The target was an isochorismatase-like domain-containing protein from unclassified Limnohabitans.

Target sequence: MQHTTTQSPDIGNTALILIDEPTNHPVWHGQTSLQALKHNTCVLHQFAIGTGMPIICLRPQNSAHPTGRHHSHVMTTWDGPCFKQACLATQKRHFVIAGATTESHLVGPAIQALDHGFEVHVMQDACGAGHAIDEALAWRYLDRSGAQLRTTRTMVAELVDHWASPVGAVAFSVLM

Starting minibinder sequence: MSKFEKIADKYIKLLKDFIEENEERIEDKELVKSIYKFFVKVLRKYGRYLKKIGKPPEVLEKVAKEYLKMIKNLVRKNLN

Co-folded model of the target and the binder:
Amino acid sequence: MQHTTTQSPDIGNTALILIDEPTNHPVWHGQTSLQALKHNTCVLHQFAIGTGMPIICLRPQNSAHPTGRHHSHVMTTWDGPCFKQACLATQKRHFVIAGATTESHLVGPAIQALDHGFEVHVMQDACGAGHAIDEALAWRYLDRSGAQLRTTRTMVAELVDHWASPVGAVAFSVLM
Amino acid sequence: MSKFEKIADKYIKLLKDFIEENEERIEDKELVKSIYKFFVKVLRKYGRYLKKIGKPPEVLEKVAKEYLKMIKNLVRKNLN
């Protein structure tokens, strides 16, 4: 058995993927409430903005939406080569992924990123779902496929090298 | 005004001046405005924390100086 030499995630080798799903769904049946979803995705977004972590915003339901930069974010769809090209352009090996819905819009991009050899970290407390059984099956599939299932606080804390630093100050500000 | 507040205000002014010097070249003005507001929040919140736990003000100044460099680079990526 070969030992892996893959580096752990750090601020210099990690990027953020946010699934930009309209949240007009009338009922949320997943593990994470809509309020927690909004809070934790806001934490991740603010952390990325404040530290300069690259952000890819996925719009899975609007394939006609322009691919490219919109504000600070790379805007793309997950289907086909545009998503892979966006991930490669960050020059990062680790991707933190969050948003809605776990079962419909997150699994595809996560599996594609894993298939391309990226390390994928899914923020379970920052993913929303419309159907509890479908979400439960999605978590099992993601775990079996090699995604690392994490929480927002532990992910942000792991990306901090030392707390008396700019990254530490940003992390303190968004977590506290 | 404490030394922590004076340090935070010093670096906030330095960022404000940098942004104003480059205002005509800023591509995404709402992003840069958000970055500035967040920078202010971070320095003030972190400064209050350091003061509360009894760290010397020099810890804040070191972090603020490094963070200003980071933020200037982010703003530069947003210039035409």
């Amino acid at each position: 058995m070969q030992h892996t030499t893959t580096q752990s995630p750090d601020i210099g080798n990690t990027a953020l993927i946010l699934i930009d799903e309209p949240t007009n769904h009338p009922v949320w049946h997943g593990q994470t409430s809509l309020q927690a979803l909004k809070h934790n995705t806001c934490v991740l977004h603010q952390f990325a903005i404040g530290t300069g972590m690259p952000i890819i915003c996925l719009r899975p339901q609007n394939s006609a939406h322009p691919t490219g930069r919109h504000h600070s974010h790379v805007m793309t769809t997950w289907d086909g080569p545009c998503f892979k090209q966006a991930c490669l352009a960050t020059q990062k090996r680790h991707f933190v992924i969050a948003g809605a819905t776990t079962e419909s819009h997150l699994v595809g991009p996560a599996i594609q990123a894993l298939d391309h050899g990226f390390e994928v970290h899914v923020m379970q407390d920052a993913c929303g779902a419309g159907h509890a059984i479908d979400e439960a099956l999605a978590w099992r599939y993601l775990d079996r496929s090699g995604a690392q299932l994490r929480t927002t606080r532990t992910m942000v804390a792991e990306l901090v090298d030392h707390w008396a630093s700019p990254v530490g100050a940003v992390a303190f500000s968004v977590l506290m | 005004m404490s030394k922590f507040e004076k340090i935070a205000d010093k670096y906030i002014k330095l960022l404000k001046d940098f942004i104003e010097e480059n205002e005509e070249r800023i591509e995404d003005k709402e992003l840069v405005k958000s970055i500035y507001k967040f920078f202010v929040k971070v320095l003030r919140k972190y400064g209050r924390y350091l003061k509360k736990i009894g760290k010397p003000p020099e810890v804040l100044e070191k972090v603020a100086k490094e963070y200003l460099k980071m933020i200037k680079n982010l703003v530069r990526k947003n210039l035409n």

All structures were predictions, and every binding outcome was computed from their interfaces rather than measured.

Round 1 introduced F38Q in binder helix 2, where Phe38 lay against target Gln46, Gly50, Val170 and Val174. The predicted effect was positive, and this variant became the baseline. Gln38 left the two valines, reached Ile49 and hydrogen-bonded to the Gln46 backbone while staying against Gly50. A slimmer side chain may have let the helices fit together more easily.

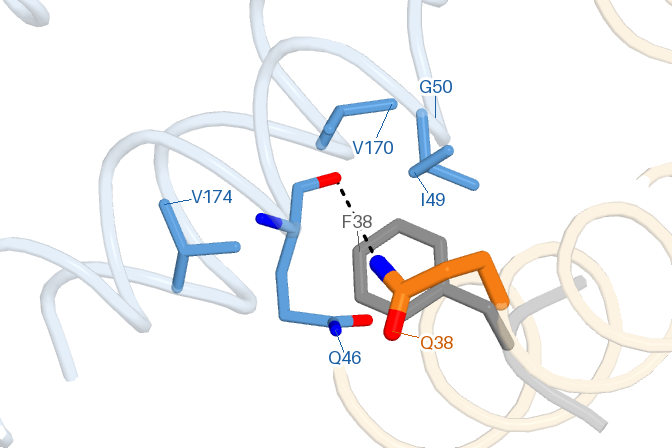
F38Q near target Gln46, Ile49, Gly50, Val170 and Val174, with the old side chain gray, the new one orange and target residues blue. Each close-up shows one of several predicted models, with close polar atoms joined by dashes; the text follows the consensus of the predictions, so the two can differ.

Round 2 tested S34I, at a helix 2 serine that only grazed target Ile49. The mutation was predicted to be damaging and was dropped. Ile34 made fuller contact with Ile49, but binder Gln38 lost it, and the hydrogen bond to the target's Gly50 backbone passed from binder Tyr67 to Gln38. The added bulk probably disturbed neighboring interactions.

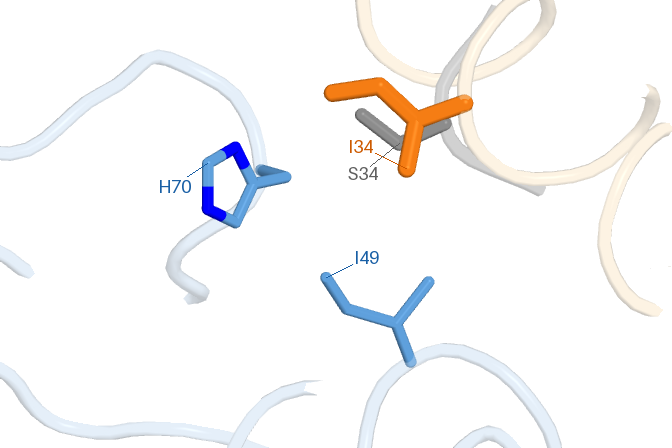
S34I beside target Ile49 and His70.

In round 3, Y46V replaced a helix 2 tyrosine that touched target Ala169 and Phe172 and hydrogen-bonded to the Trp163 backbone. The mutation was predicted to be tolerated, and the baseline stood. Val46 kept only Ala169, and binder Val63 lost target Ala164 and Ser165. A small nonpolar contact apparently sufficed here.

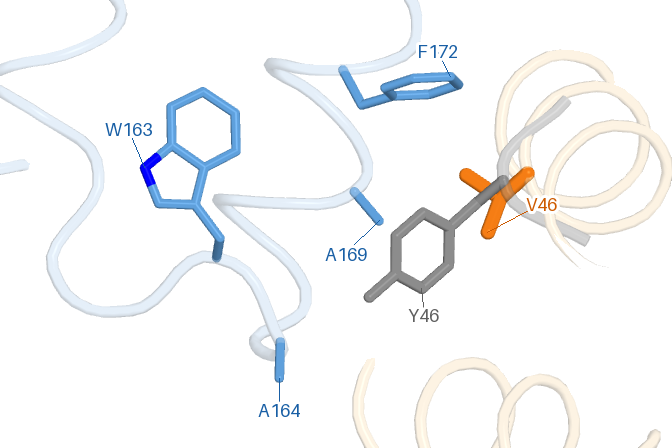
Y46V with target Trp163, Ala164, Ala169 and Phe172.

Round 4 made I71L in helix 3, where Ile71 brushed target Gly50. The predicted effect was neutral, and Ile71 was retained. Leucine made the same marginal contact, so the shape of the branching seemed to matter little.

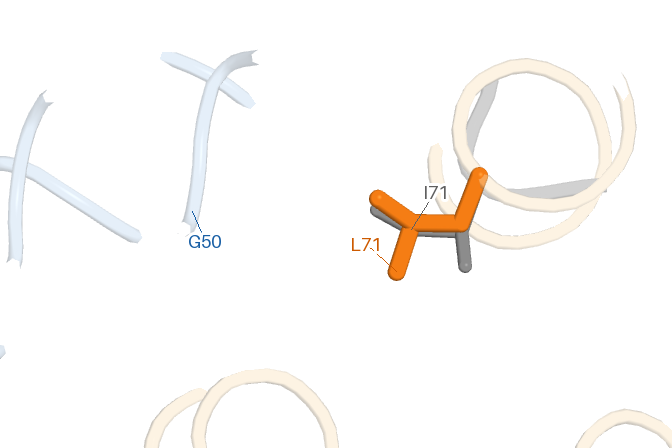
I71L next to target Gly50.

Round 5 tried Y46K, again replacing the tyrosine that contacted target Trp163, Ala169 and Phe172. A large predicted loss followed, and the mutation was discarded. The variant could not be placed reliably on the target, leaving its contacts unknown. Since valine had been accepted, the likely problem was a charge introduced beside a nonpolar patch, rather than removal of the ring.

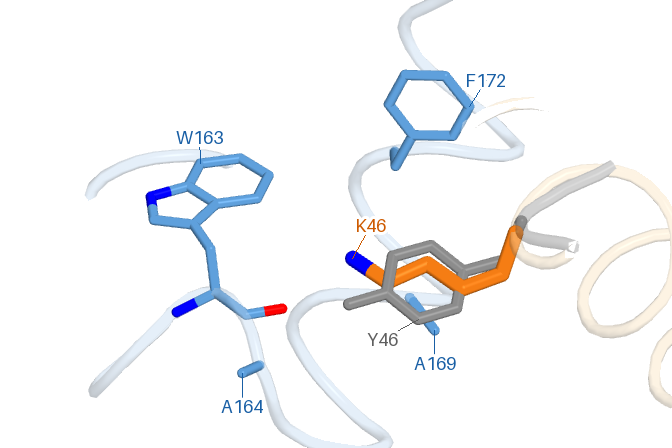
Y46K laid onto the earlier design's pose, with target Trp163, Ala164, Ala169 and Phe172.

In round 6, K45L changed a helix 2 lysine that rested on target Ser173 and hydrogen-bonded to the backbones of Ser173 and Met176. The predicted effect was negative, so lysine stayed. Leu45 still touched Ser173 but formed neither bond, and binder Gln38 lost target Ile49. Leucine has no side-chain donor for backbone carbonyls, which probably explained the cost.

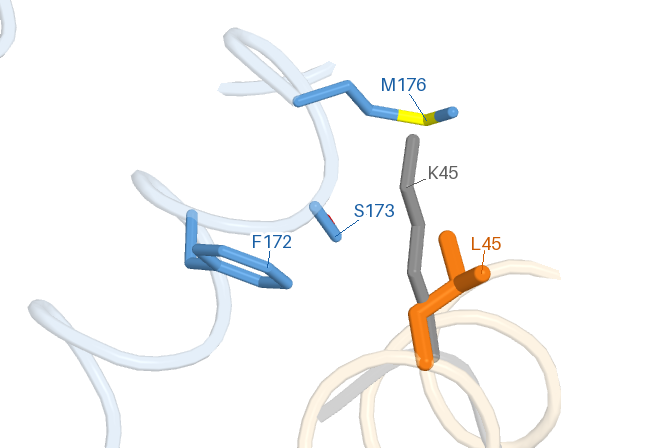
K45L with target Phe172, Ser173 and Met176.

Round 7 examined E66M in helix 3, where Glu66 leaned on target Pro166. There was neither a predicted gain nor a predicted loss, and the baseline was kept. Met66 preserved the contact, suggesting that it relied on a flexible, unbranched chain more than on charge.

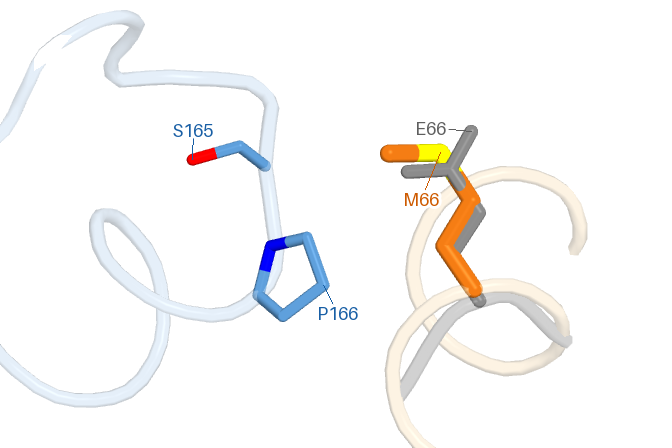
E66M beside target Ser165 and Pro166.

Round 8 placed D28W in a binder loop, where Asp28 had no consistent target partner in the baseline. The mutation was predicted to be tolerated but was not adopted. Trp28 spread over target Arg69, His70 and His71, although the contacts alone did not explain why this extra surface brought no benefit.

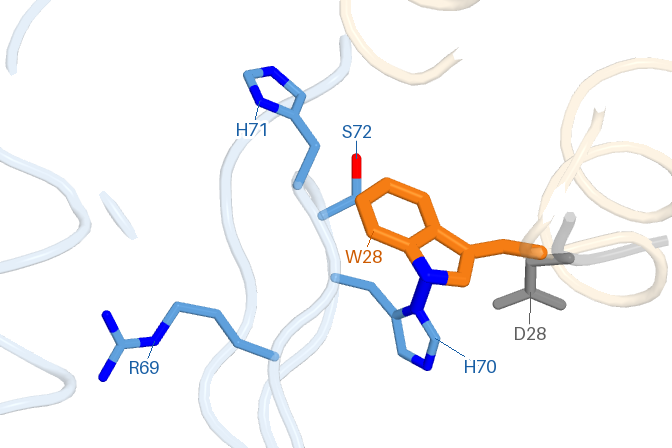
D28W with target Arg69, His70, His71 and Ser72.

Round 9 applied E66F to the glutamate that touched target Pro166. The predicted effect was strongly negative, and the variant was rejected. No dependable binding arrangement emerged. Methionine had already removed the charge without penalty, so the rigid, bulky ring was the more plausible cause.

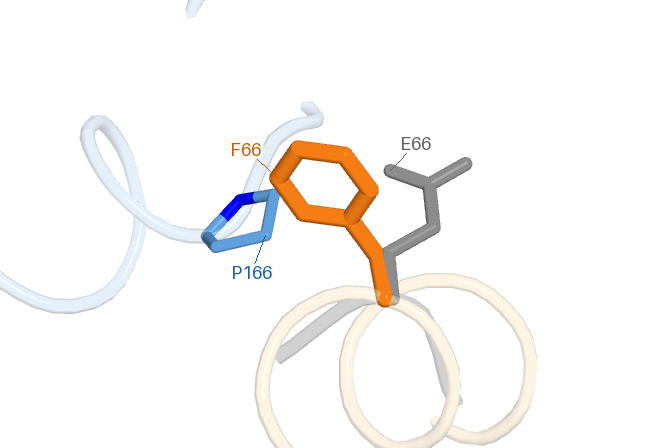
E66F laid onto the earlier design's pose, near target Pro166.

In round 10, Q38V replaced the glutamine that contacted target Gln46, Ile49 and Gly50 and hydrogen-bonded to the Gln46 backbone. It was predicted to be advantageous and became the new baseline. Val38 touched only Ile49 and Gly50, while binder Val63 lost target Ala164 and binder Met70 lost target Pro166. The hydrogen bond thus appeared dispensable. The progression from phenylalanine to glutamine to valine suggested that a compact residue best suited the close approach to Gly50.

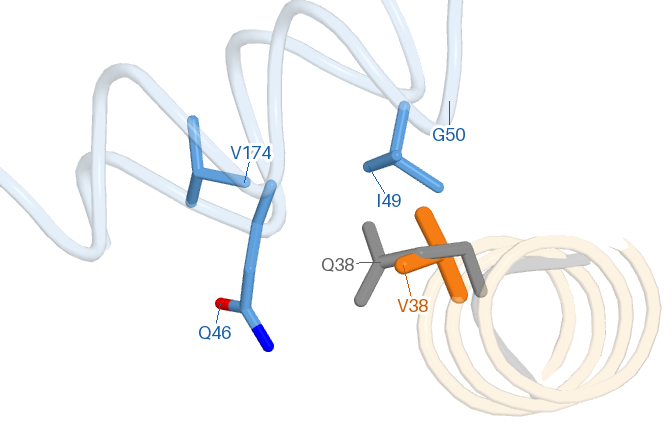
Q38V with target Gln46, Ile49, Gly50 and Val174.

Round 11 tested K41P in helix 2, where Lys41 hydrogen-bonded to target Gln46. The result was a predicted loss, and the mutation was set aside. Pro41 lacked that bond and only skimmed target Ser173, and binder Lys45 lost its bond to the target's Met176 backbone. Proline may also have distorted the helix, a cost that could not be separated from the missing bonds.

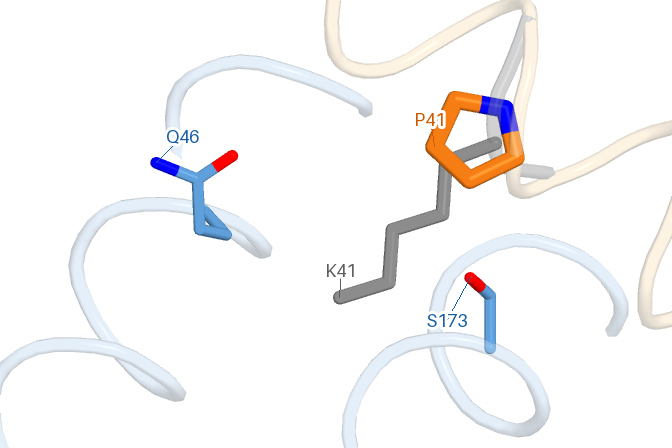
K41P near target Gln46 and Ser173.

Round 12 introduced Y46F. In this baseline, Tyr46 touched target Ala169 and Phe172 but no longer bonded to Trp163. The predicted effect was negligible, so tyrosine remained. Phe46 kept both contacts, and binder Val63 regained target Ala164. As with valine, the hydroxyl appeared unnecessary.

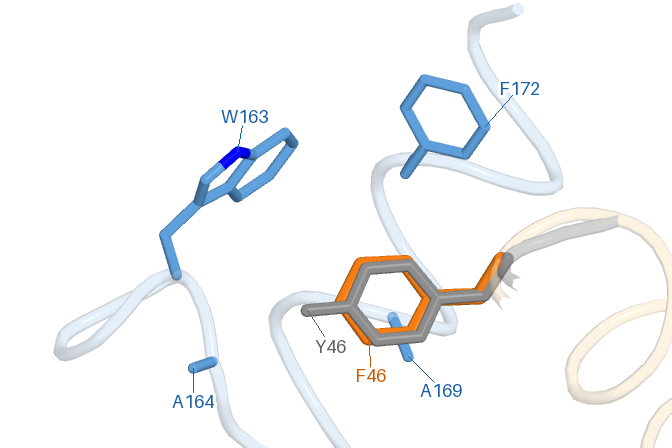
Y46F with target Trp163, Ala164, Ala169 and Phe172.

In round 13, I71Q altered the helix 3 isoleucine that lightly touched target Gly50. The mutation was predicted to be tolerated and was not carried forward. Gln71 hydrogen-bonded to the Gly50 backbone, and binder Val63 and Met70 both reached target Pro166. The cost of taking a polar amide out of water may have offset these additions.

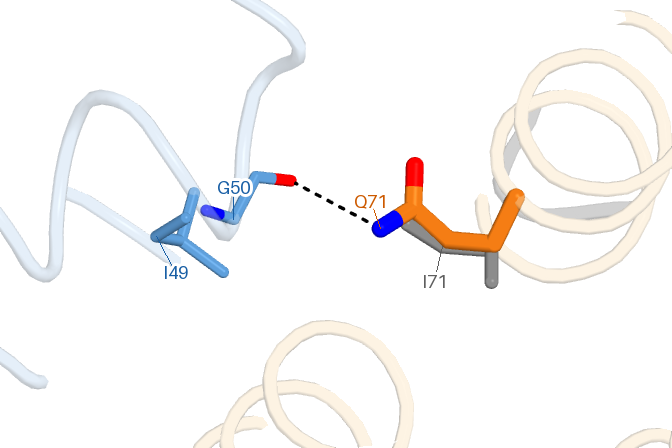
I71Q beside target Ile49 and Gly50.

Round 14 made Y67R in helix 3, where Tyr67 lay against target Pro166 and Val170 and hydrogen-bonded to the Gly50 backbone. It was predicted to be severely damaging and was discarded. The binder moved on the target, with Arg67 bonding to the Ile49 and Gly50 backbones and touching Gly50 and Thr51, but leaving Pro166 and Val170. Binder Val38 lost target Ile49 and Gly50, and binder Lys45 lost its bond to target Ser173. Polar contacts apparently could not replace a ring bridging two parts of the site.

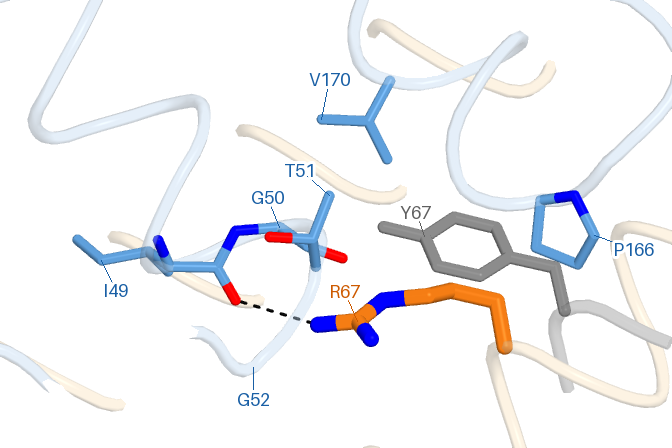
Y67R with target Ile49, Gly50, Thr51, Gly52, Pro166 and Val170.

Round 15 examined E30L in helix 2, where Glu30 made no persistent contact with the target. Predicted binding was essentially unchanged, and the baseline stood. Leu30 found no lasting partner either, consistent with a position outside the interface.

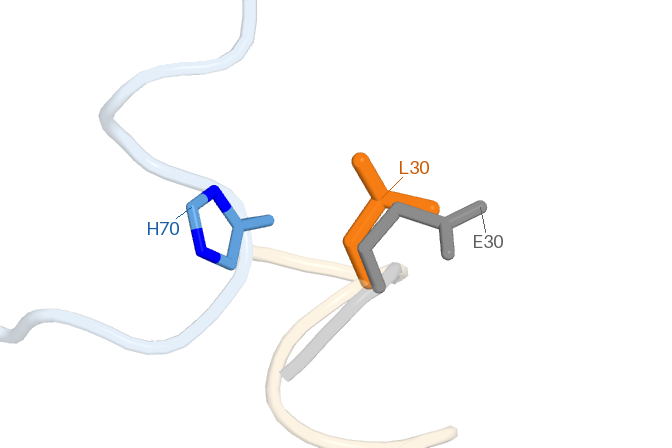
E30L near target His70.

The best design came from round 10 and differed from the start only by F38V, reached through glutamine. It showed a large predicted gain over the starting binder, and its interface was modelled with confidence.

Final sequence: MSKFEKIADKYIKLLKDFIEENEERIEDKELVKSIYKVFVKVLRKYGRYLKKIGKPPEVLEKVAKEYLKMIKNLVRKNLN

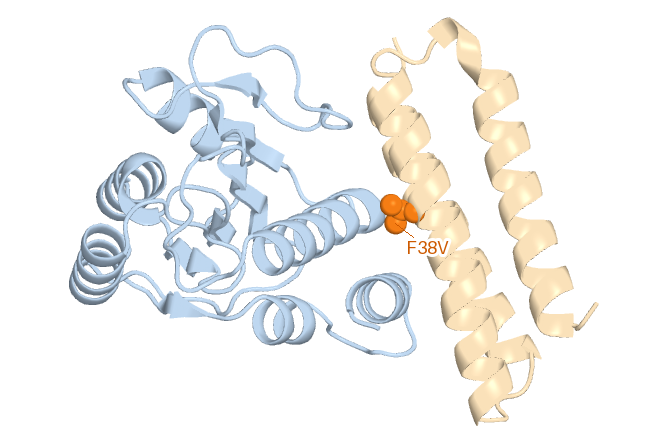
The whole final complex, with the target pale blue, the binder pale orange and the side chain that differs from the start shown as orange spheres.

Overall, the predictions favored an interface carried by binder helices 2 and 3. Position 38 did best with compact valine against target Ile49 and Gly50, and position 67 with a tyrosine linking the target's Gly50 backbone to Pro166 and Val170. Position 46 accepted aromatic or small nonpolar residues beside target Ala169, and position 66 accepted flexible chains beside target Pro166. Lysines at 41 and 45 supplied hydrogen bonds to target Gln46 and to the Ser173 and Met176 backbones, respectively. Binder Leu31, Val42, Tyr49, Val63, Met70 and Leu74 added contacts but were not varied, while positions 28, 30 and 71 were indifferent to the mutations tried.

The predictions disfavored positive charge at 46 or 67, an aromatic ring at 66, added bulk at 34, proline at 41 and loss of the hydrogen-bond donor at 45. They favored a close fit that preserved the central contacts over simply adding more.